Researcher: The target is a putative quinol monooxygenase from Enterobacterales, with this sequence: MAEINTVTENNETRAPLTVVATITAGEGQAEAVEAALRTAVAEVTGEPGCEGYTLHADTENPQVFMMFERGSSLQALVHHSEAAPFRRLVSALEGRATLSVATSRPLC

The starting minibinder is: SFFLAFFSSLSRAVALIYVNMQILPEVAERFEEQGGPEDRELLRRLLKKIRADMAELSPEEAREFRKEFGEYFYEFHYVLEEFEEQ

Modelled complex:
């Protein structure tokens, strides 16, 4: 009966977020984009609060990559968005790829 | 919800604003729902970063940002005003 209000007040656990980024390389850019993404994986994996930073390739389109990122907290995600490894990645993708970002929470 | 083609033609500065704008609603919601000092400070940091990045845009970048991302401009200012009123 009173379940609804409890979910919105749980400050101590800070519901986890999964960031799902889709990176689509421009024509002729897939190798450079993959290299930049692999560099980011190596650097970001060492950041405090990184619980996952995994790079996937689309099984059908060689120009499409997906990054799945999970941090221990919103603080960790904000720190990541400010940090040099991410800024280097964005600089390397400029002119070579498009980026789409969504946030999600696990349902199961 | 936010797409797409933007980064094939946009500067690093606009891209960084875009990414932080995807995080902003979650940080704002957490502050509104849970409201501790740490949540308030995180929201303050993120708003400050976005504002600083917007201020560094060239006139051409600013015109492109408003043209392609006008909704983010309104969203940012809405959150900022709510934050300053609390």
């Amino acid at each position: 009966m009173a379940e609804i209000n409890t979910v919105t007040e749980n400050n101590e656990t800070r519901a986890p977020l999964t960031v799902v980024a889709t990176i689509t390389a421009g024509e002729g850019q897939a190798e450079a984009v993959e290299a930049a993404l692999r560099t980011a994986v190596a650097e970001v994996t060492g950041e405090p609060g990184c619980e996952g930073y995994t790079l996937h390739a689309d099984t059908e389109n060689p120009q499409v990559f997906m990054m799945f990122e999970r941090g221990s907290s919103l603080q960790a995600l904000v720190h990541h968005s400010e940090a040099a490894p991410f800024r280097r990645l964005v600089s390397a993708l400029e002119g070579r790829a498009t980026l789409s970002v969504a946030t999600s929470r696990p349902l199961c | 919800s936010f797409f797409l083609a933007f980064f094939s033609s946009l500067s690093r500065a606009v891209a960084l604003i875009y990414v932080n704008m995807q995080i902003l609603p979650e940080v704002a919601e957490r502050f509104e729902e849970q409201g501790g000092p740490e949540d308030r400070e995180l929201l303050r940091r993120l708003l400050k970063k976005i504002r600083a990045d917007m201020a560094e845009l060239s006139p051409e970048e600013a015109r492109e940002f408003r043209k392609e991302f006008g909704e983010y401009f309104y969203e940012f200012h809405y959150v900022l005003e709510e934050f300053e009123e609390q």

Modeller: All structures and outcomes here are computed predictions about the interface, not measurements.

Researcher: What do the binder swaps L16V, I23V and L42F do in the first round?

Modeller: Predicted binding is greatly reduced. L16 originally rests on target F86 and V90, I23 grazes target L77, V78 and S81, and L42 sits against target L74, Q75 and V78. The variant has no reliable pose, so any reshaping of these largely hydrophobic contacts could be responsible.

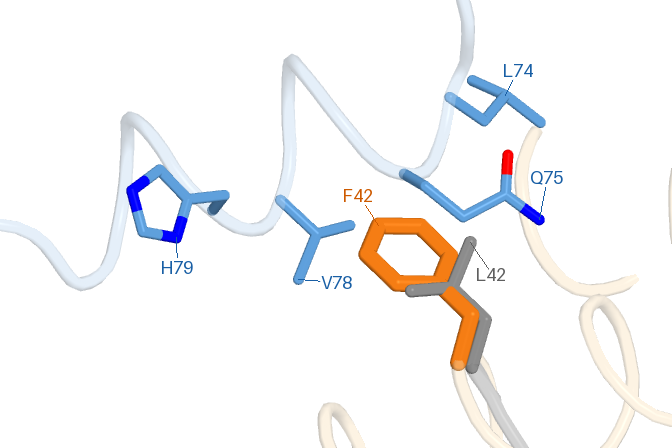
Binder L42F, overlaid on the earlier pose, near target L74, Q75, V78 and H79, with the old side chain gray, the new one orange and target residues blue. Dashes in these pictures mark polar contacts in a single prediction; the discussion ignores those that don't recur across predictions.

Researcher: And I23V with L42G?

Modeller: The pair is predicted to be very damaging, again without a dependable pose. Glycine removes the side chain covering target L74 and V78, a plausible cost, though I23V is shared with the previous round.

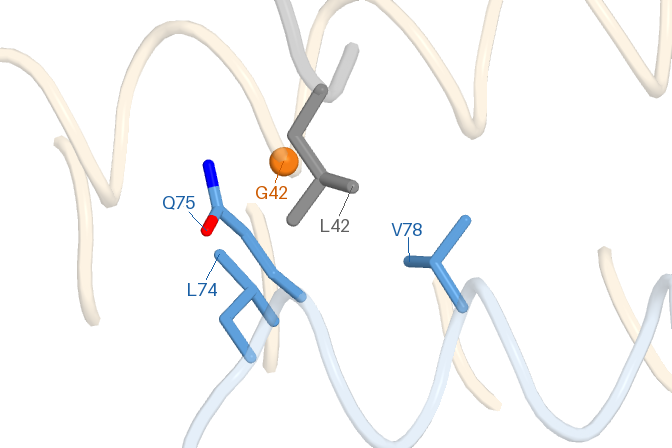
Binder L42G beside target L74, Q75 and V78.

Researcher: What about R12Q and V27W?

Modeller: Predicted affinity decreases sharply, and the binder's placement is uncertain. R12 hydrogen-bonds to target S91 and has a backbone hydrogen bond with target E94, while V27 only brushes target L74 and V78. Glutamine may lack the reach, or tryptophan may crowd the interface.

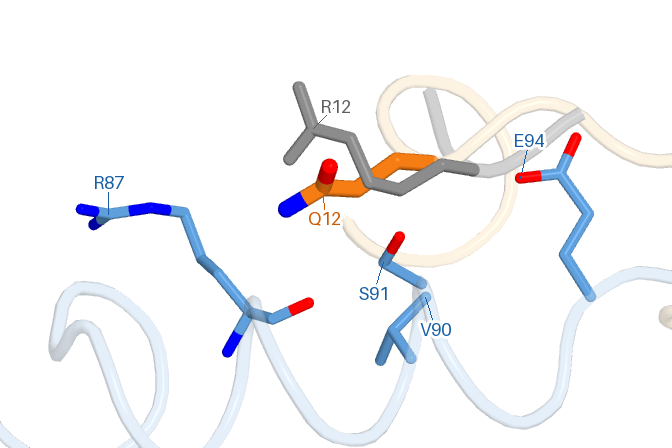
Binder R12Q with target R87, V90, S91 and E94.

Researcher: Next come F7S, Q34N and L42Y.

Modeller: They are computed to be highly unfavorable, with no trustworthy pose. F7 and Q34 hardly meet the target, so I suspect the loss of leucine against target L74 and V78, but it isn't isolated.

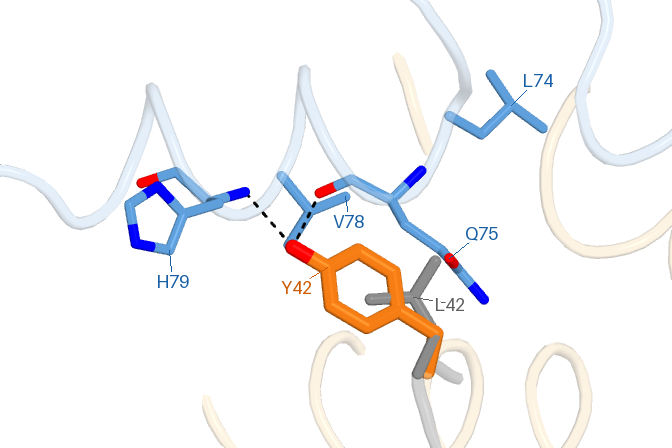
Binder L42Y near target L74, Q75, V78 and H79.

Researcher: How do L10F, L16Q and R30H fare?

Modeller: Predicted binding is essentially unchanged. F10 stays peripheral. Q16 trades leucine's contacts with target F86 and V90 for contact with target R87 and a hydrogen bond to the target's S81 backbone. H30 removes a positive charge near target R14 and bonds to the target's T13 backbone, but binder R12 loses its hydrogen bonds. Gains and losses may cancel, and the starting design remains the baseline.

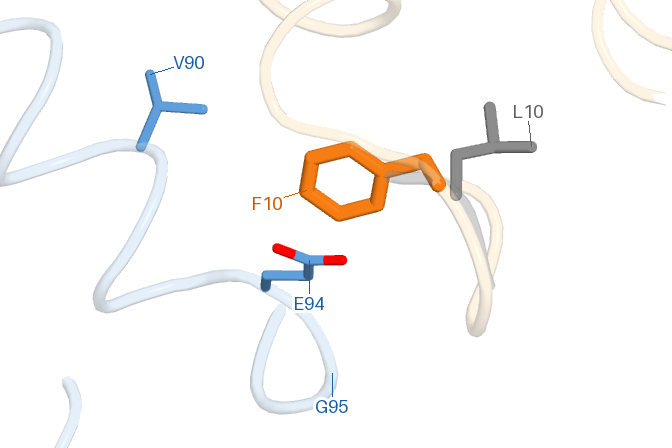
Binder L10F beside target V90, E94 and G95.

Researcher: What happens with F2R and L10P?

Modeller: Predicted affinity increases, making this the baseline. Both positions touch the target only lightly before and after, so their contacts don't explain it. Elsewhere, binder E29 gains a salt bridge with target R14, and binder R30 moves away from that like charge. Proline might help indirectly by stiffening its loop.

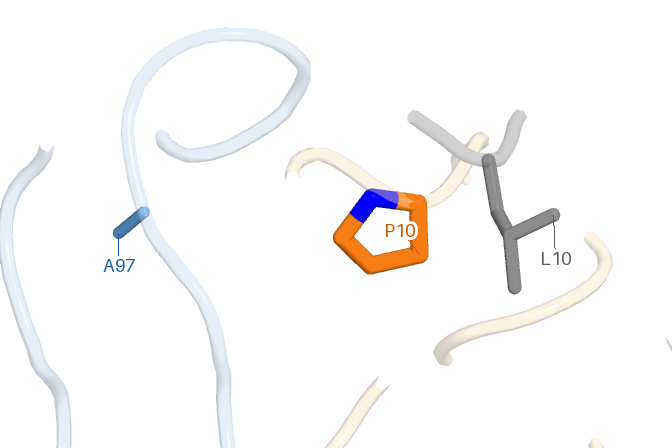
Binder L10P near target A97.

Researcher: Then A15L, L16Y and Q22R?

Modeller: These are predicted to be advantageous, and all join the baseline. L15 reaches target V90 and L99, where alanine scarcely touched. Y16 keeps contact with target R87 and V90 and adds a hydrogen bond to the R87 backbone. R22 likewise adds one to the target's V101 backbone. The pose shifts, and binder R12 forms a salt bridge with target E94. Fuller hydrophobic cover and new polar bonds probably contribute, but no swap can take sole credit.

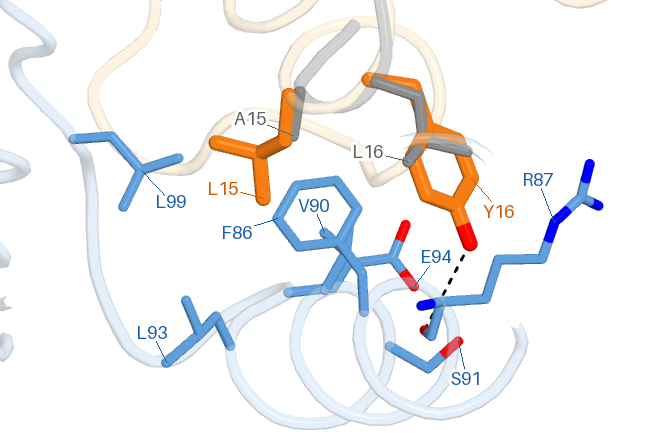
Binder L16Y and A15L among target F86, R87, V90, S91, E94 and L99.

Researcher: What about R12K with E33D?

Modeller: They are predicted to be tolerated, without a gain, so the baseline stays. K12 keeps the backbone hydrogen bond with target E94 and touches target V90, but loses arginine's salt bridge and its bond to target S91. The shorter D33 loses a salt bridge with target R14. Those links appear dispensable here.

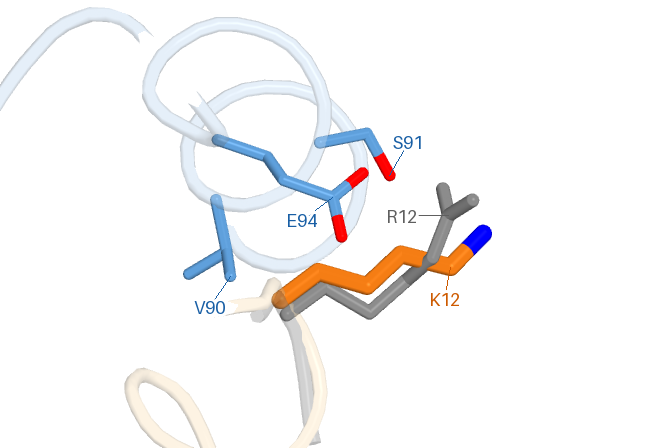
Binder R12K with target V90, S91 and E94.

Researcher: And P10Y, R22N and L42V?

Modeller: Predicted binding is severely reduced, and no convincing pose emerges. P10 only skims the target, but shortening R22 could forfeit its bond to target V101, and valine may cover target L74 and V78 less well than leucine.

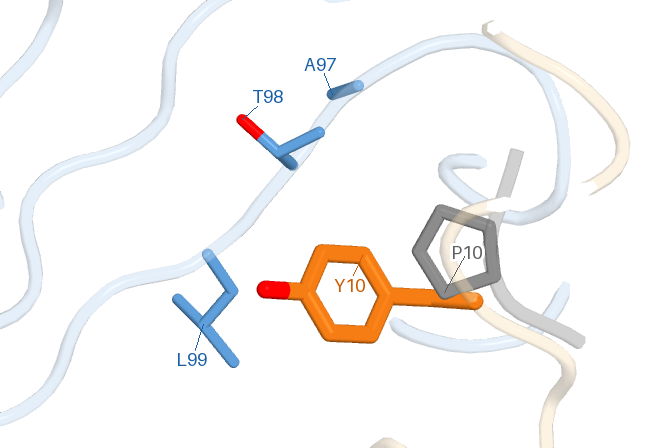
Binder P10Y near target A97, T98 and L99.

Researcher: How does S11Y with Y16Q turn out?

Modeller: It is computed to be strongly unfavorable. Y11 gains a backbone hydrogen bond with target E94. Q16 leaves target R87 and V90 for F86 and the S81 backbone, and binder L4 loses target L99. Losing the ring may matter, yet glutamine was tolerated alongside other swaps when it replaced leucine, so S11Y may share the blame.

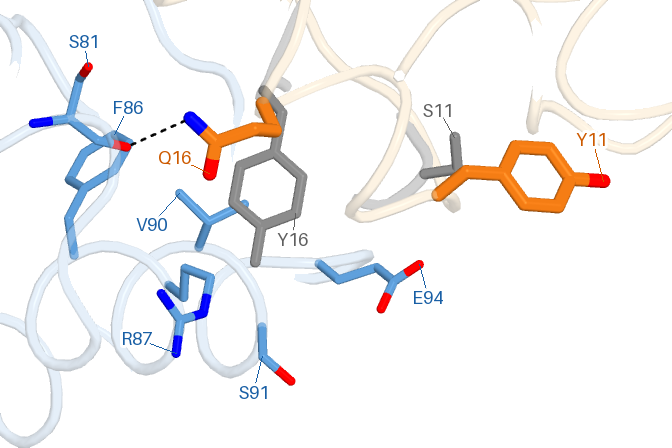
Binder Y16Q and S11Y with target S81, F86, R87, V90, S91 and E94.

Researcher: Next are I23L and L43I.

Modeller: They are predicted to be harmless, but aren't kept. L23 adds target V78 to isoleucine's contact with target L77, while position 43 stays off the interface. Either of these similarly sized side chains seems to suit that hydrophobic spot.

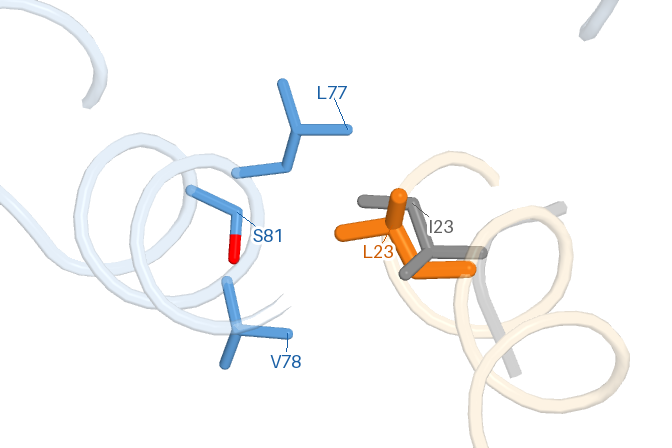
Binder I23L beside target L77, V78 and S81.

Researcher: What do S11D and Q34L do?

Modeller: Predicted affinity decreases steeply, leaving no reliable pose. S11 lies near target E94, which could repel aspartate, and Q34 has no lasting target contact. The old contacts explain little of so large a loss.

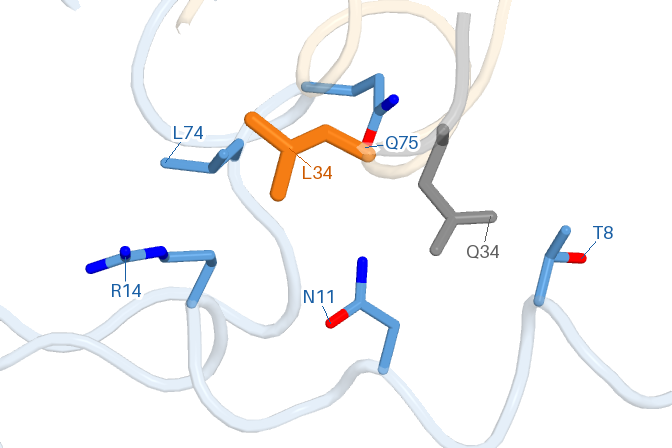
Binder Q34L, overlaid on the earlier pose, near target T8, N11, R14, L74 and Q75.

Researcher: And E29M with K49R?

Modeller: Predicted binding is about the same, and the baseline holds. M29 gives up the salt bridge with target R14. R49, like lysine, sits near the positive target R87, while binder D53 gains a salt bridge with that arginine. One pairing may offset the other.

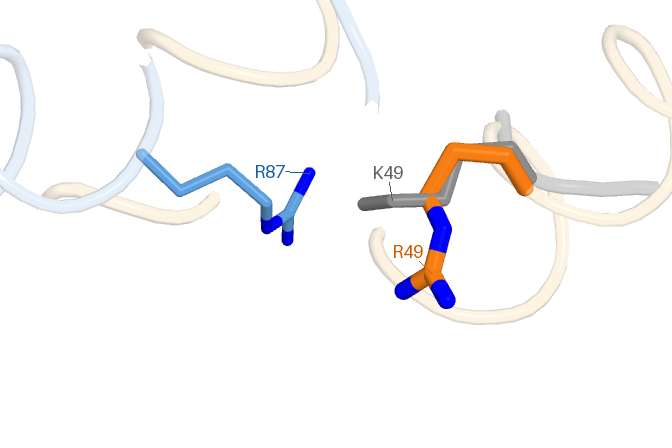
Binder K49R beside target R87.

Researcher: What about Y18F and D39Q?

Modeller: The pair is predicted to be harmful. Y18 lies along target L99, S100 and V101 and hydrogen-bonds to the V101 backbone. Without the hydroxyl, F18 retains only L99. Since D39 merely grazed target Q75 before glutamine lost touch, the hydroxyl is the likelier cause.

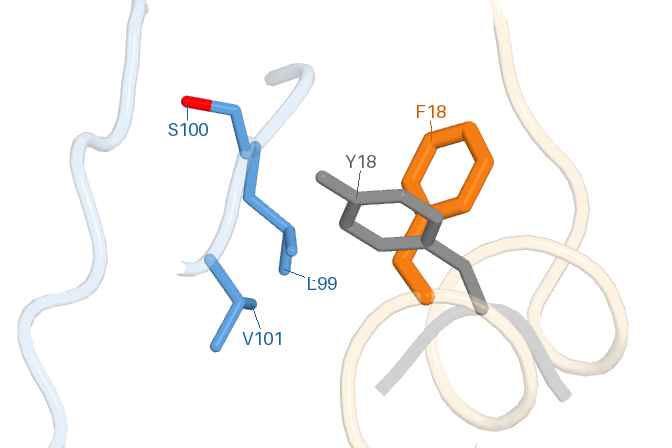
Binder Y18F along target L99, S100 and V101.

Researcher: Then E26K and Q34I?

Modeller: They are computed to be very unfavorable. E26 forms salt bridges with target R14 and R105 and touches target L17. K26 loses these and lies against target L74 in a shifted pose. Reversing charge between arginines is a natural explanation. However, although position 34 stays out of contact, every variant changing it has fared badly.

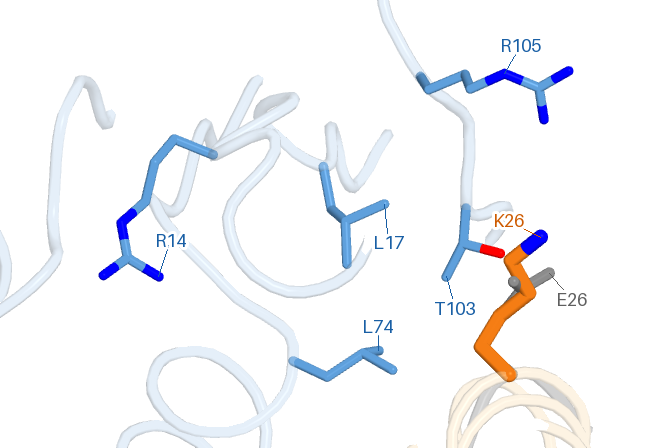
Binder E26K with target R14, L17, L74, T103 and R105.

Researcher: How about Y16H, E29S and L42K?

Modeller: Predicted binding is drastically reduced, with no credible pose. Histidine may not reproduce tyrosine's fit on target R87 and V90, and lysine brings charge to the patch at target L74 and V78. E29S matters less, I suspect, since losing that salt bridge with target R14 was tolerated earlier.

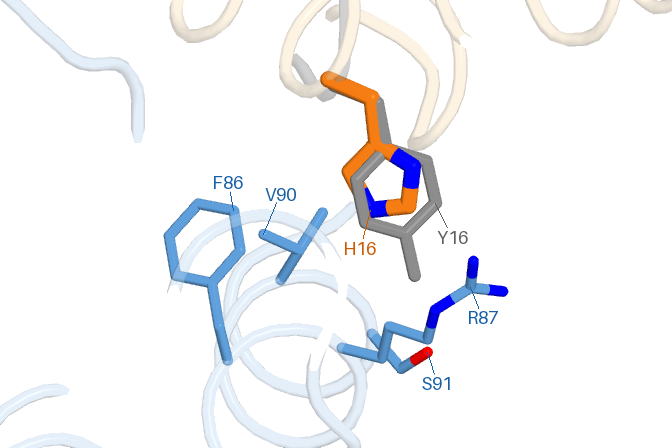
Binder Y16H, overlaid on the earlier pose, near target F86, R87, V90 and S91.

Researcher: What happens with R30Q and K49R?

Modeller: Predicted binding is improved, and this becomes the baseline. Q30 keeps arginine's contact with target L74 without its charge. R49 now leans on target R87, binder D53 again pairs with R87, and binder Y16 gains a hydrogen bond to target S91. Less positive charge near target R14 may help. K49R brought no net gain alongside E29M, but neither swap appears alone.

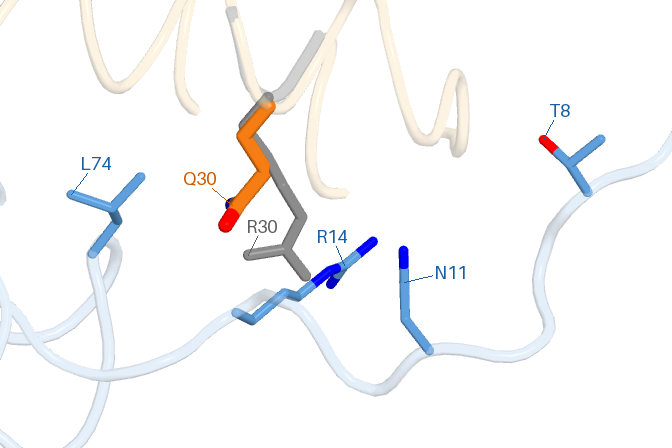
Binder R30Q near target T8, N11, R14 and L74.

Researcher: And N20F with M21L?

Modeller: Predicted affinity decreases. F20 touches target S81 but cannot make asparagine's hydrogen bond to it, and position 21 stays off the interface. Binder Y16 also loses its bond to target S91, and binder D53 its salt bridge. The serine seems to prefer a polar partner.

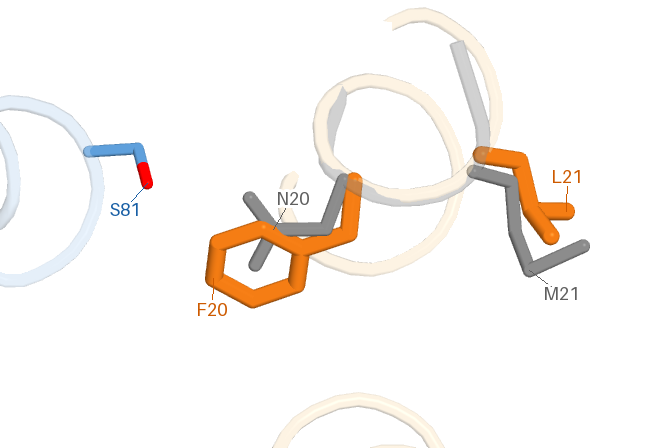
Binder N20F and M21L, with target S81.

Researcher: Which design is best overall?

Modeller: The one carrying F2R, L10P, A15L, L16Y, Q22R, R30Q and K49R. Its interface is confidently modelled, and its predicted binding is greatly improved over the start: SRFLAFFSSPSRAVLYIYVNMRILPEVAEQFEEQGGPEDRELLRRLLKRIRADMAELSPEEAREFRKEFGEYFYEFHYVLEEFEEQ

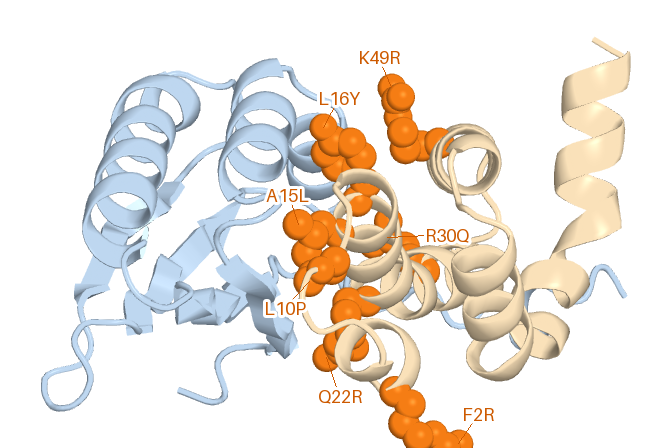
The final complex, with the target pale blue, the binder pale orange and side chains that differ from the start as orange spheres.

Researcher: What does this target want from a binder?

Modeller: The predictions favor hydrophobic cover, with binder L15 on target V90 and L99, V19 on target F86, isoleucine or leucine at 23 on target L77, and L42 on target L74 and V78. Around that, they favor hydrogen bonders: binder Y18 and R22 for the target's V101 backbone, Y16 for target R87 and S91, and N20 for target S81. Charges fit best as binder E26 by target R105, D53 by target R87, R45 by target E82, and arginine or lysine at 12 by target E94, with neutral glutamine at 30.

They argue against positive charge at binder position 26, removing the hydroxyl of Y18, a nonpolar ring at 20, and replacing L42. Changes at 11 and 34 also deserve caution. Because swaps always came in groups, each of these preferences is an inference.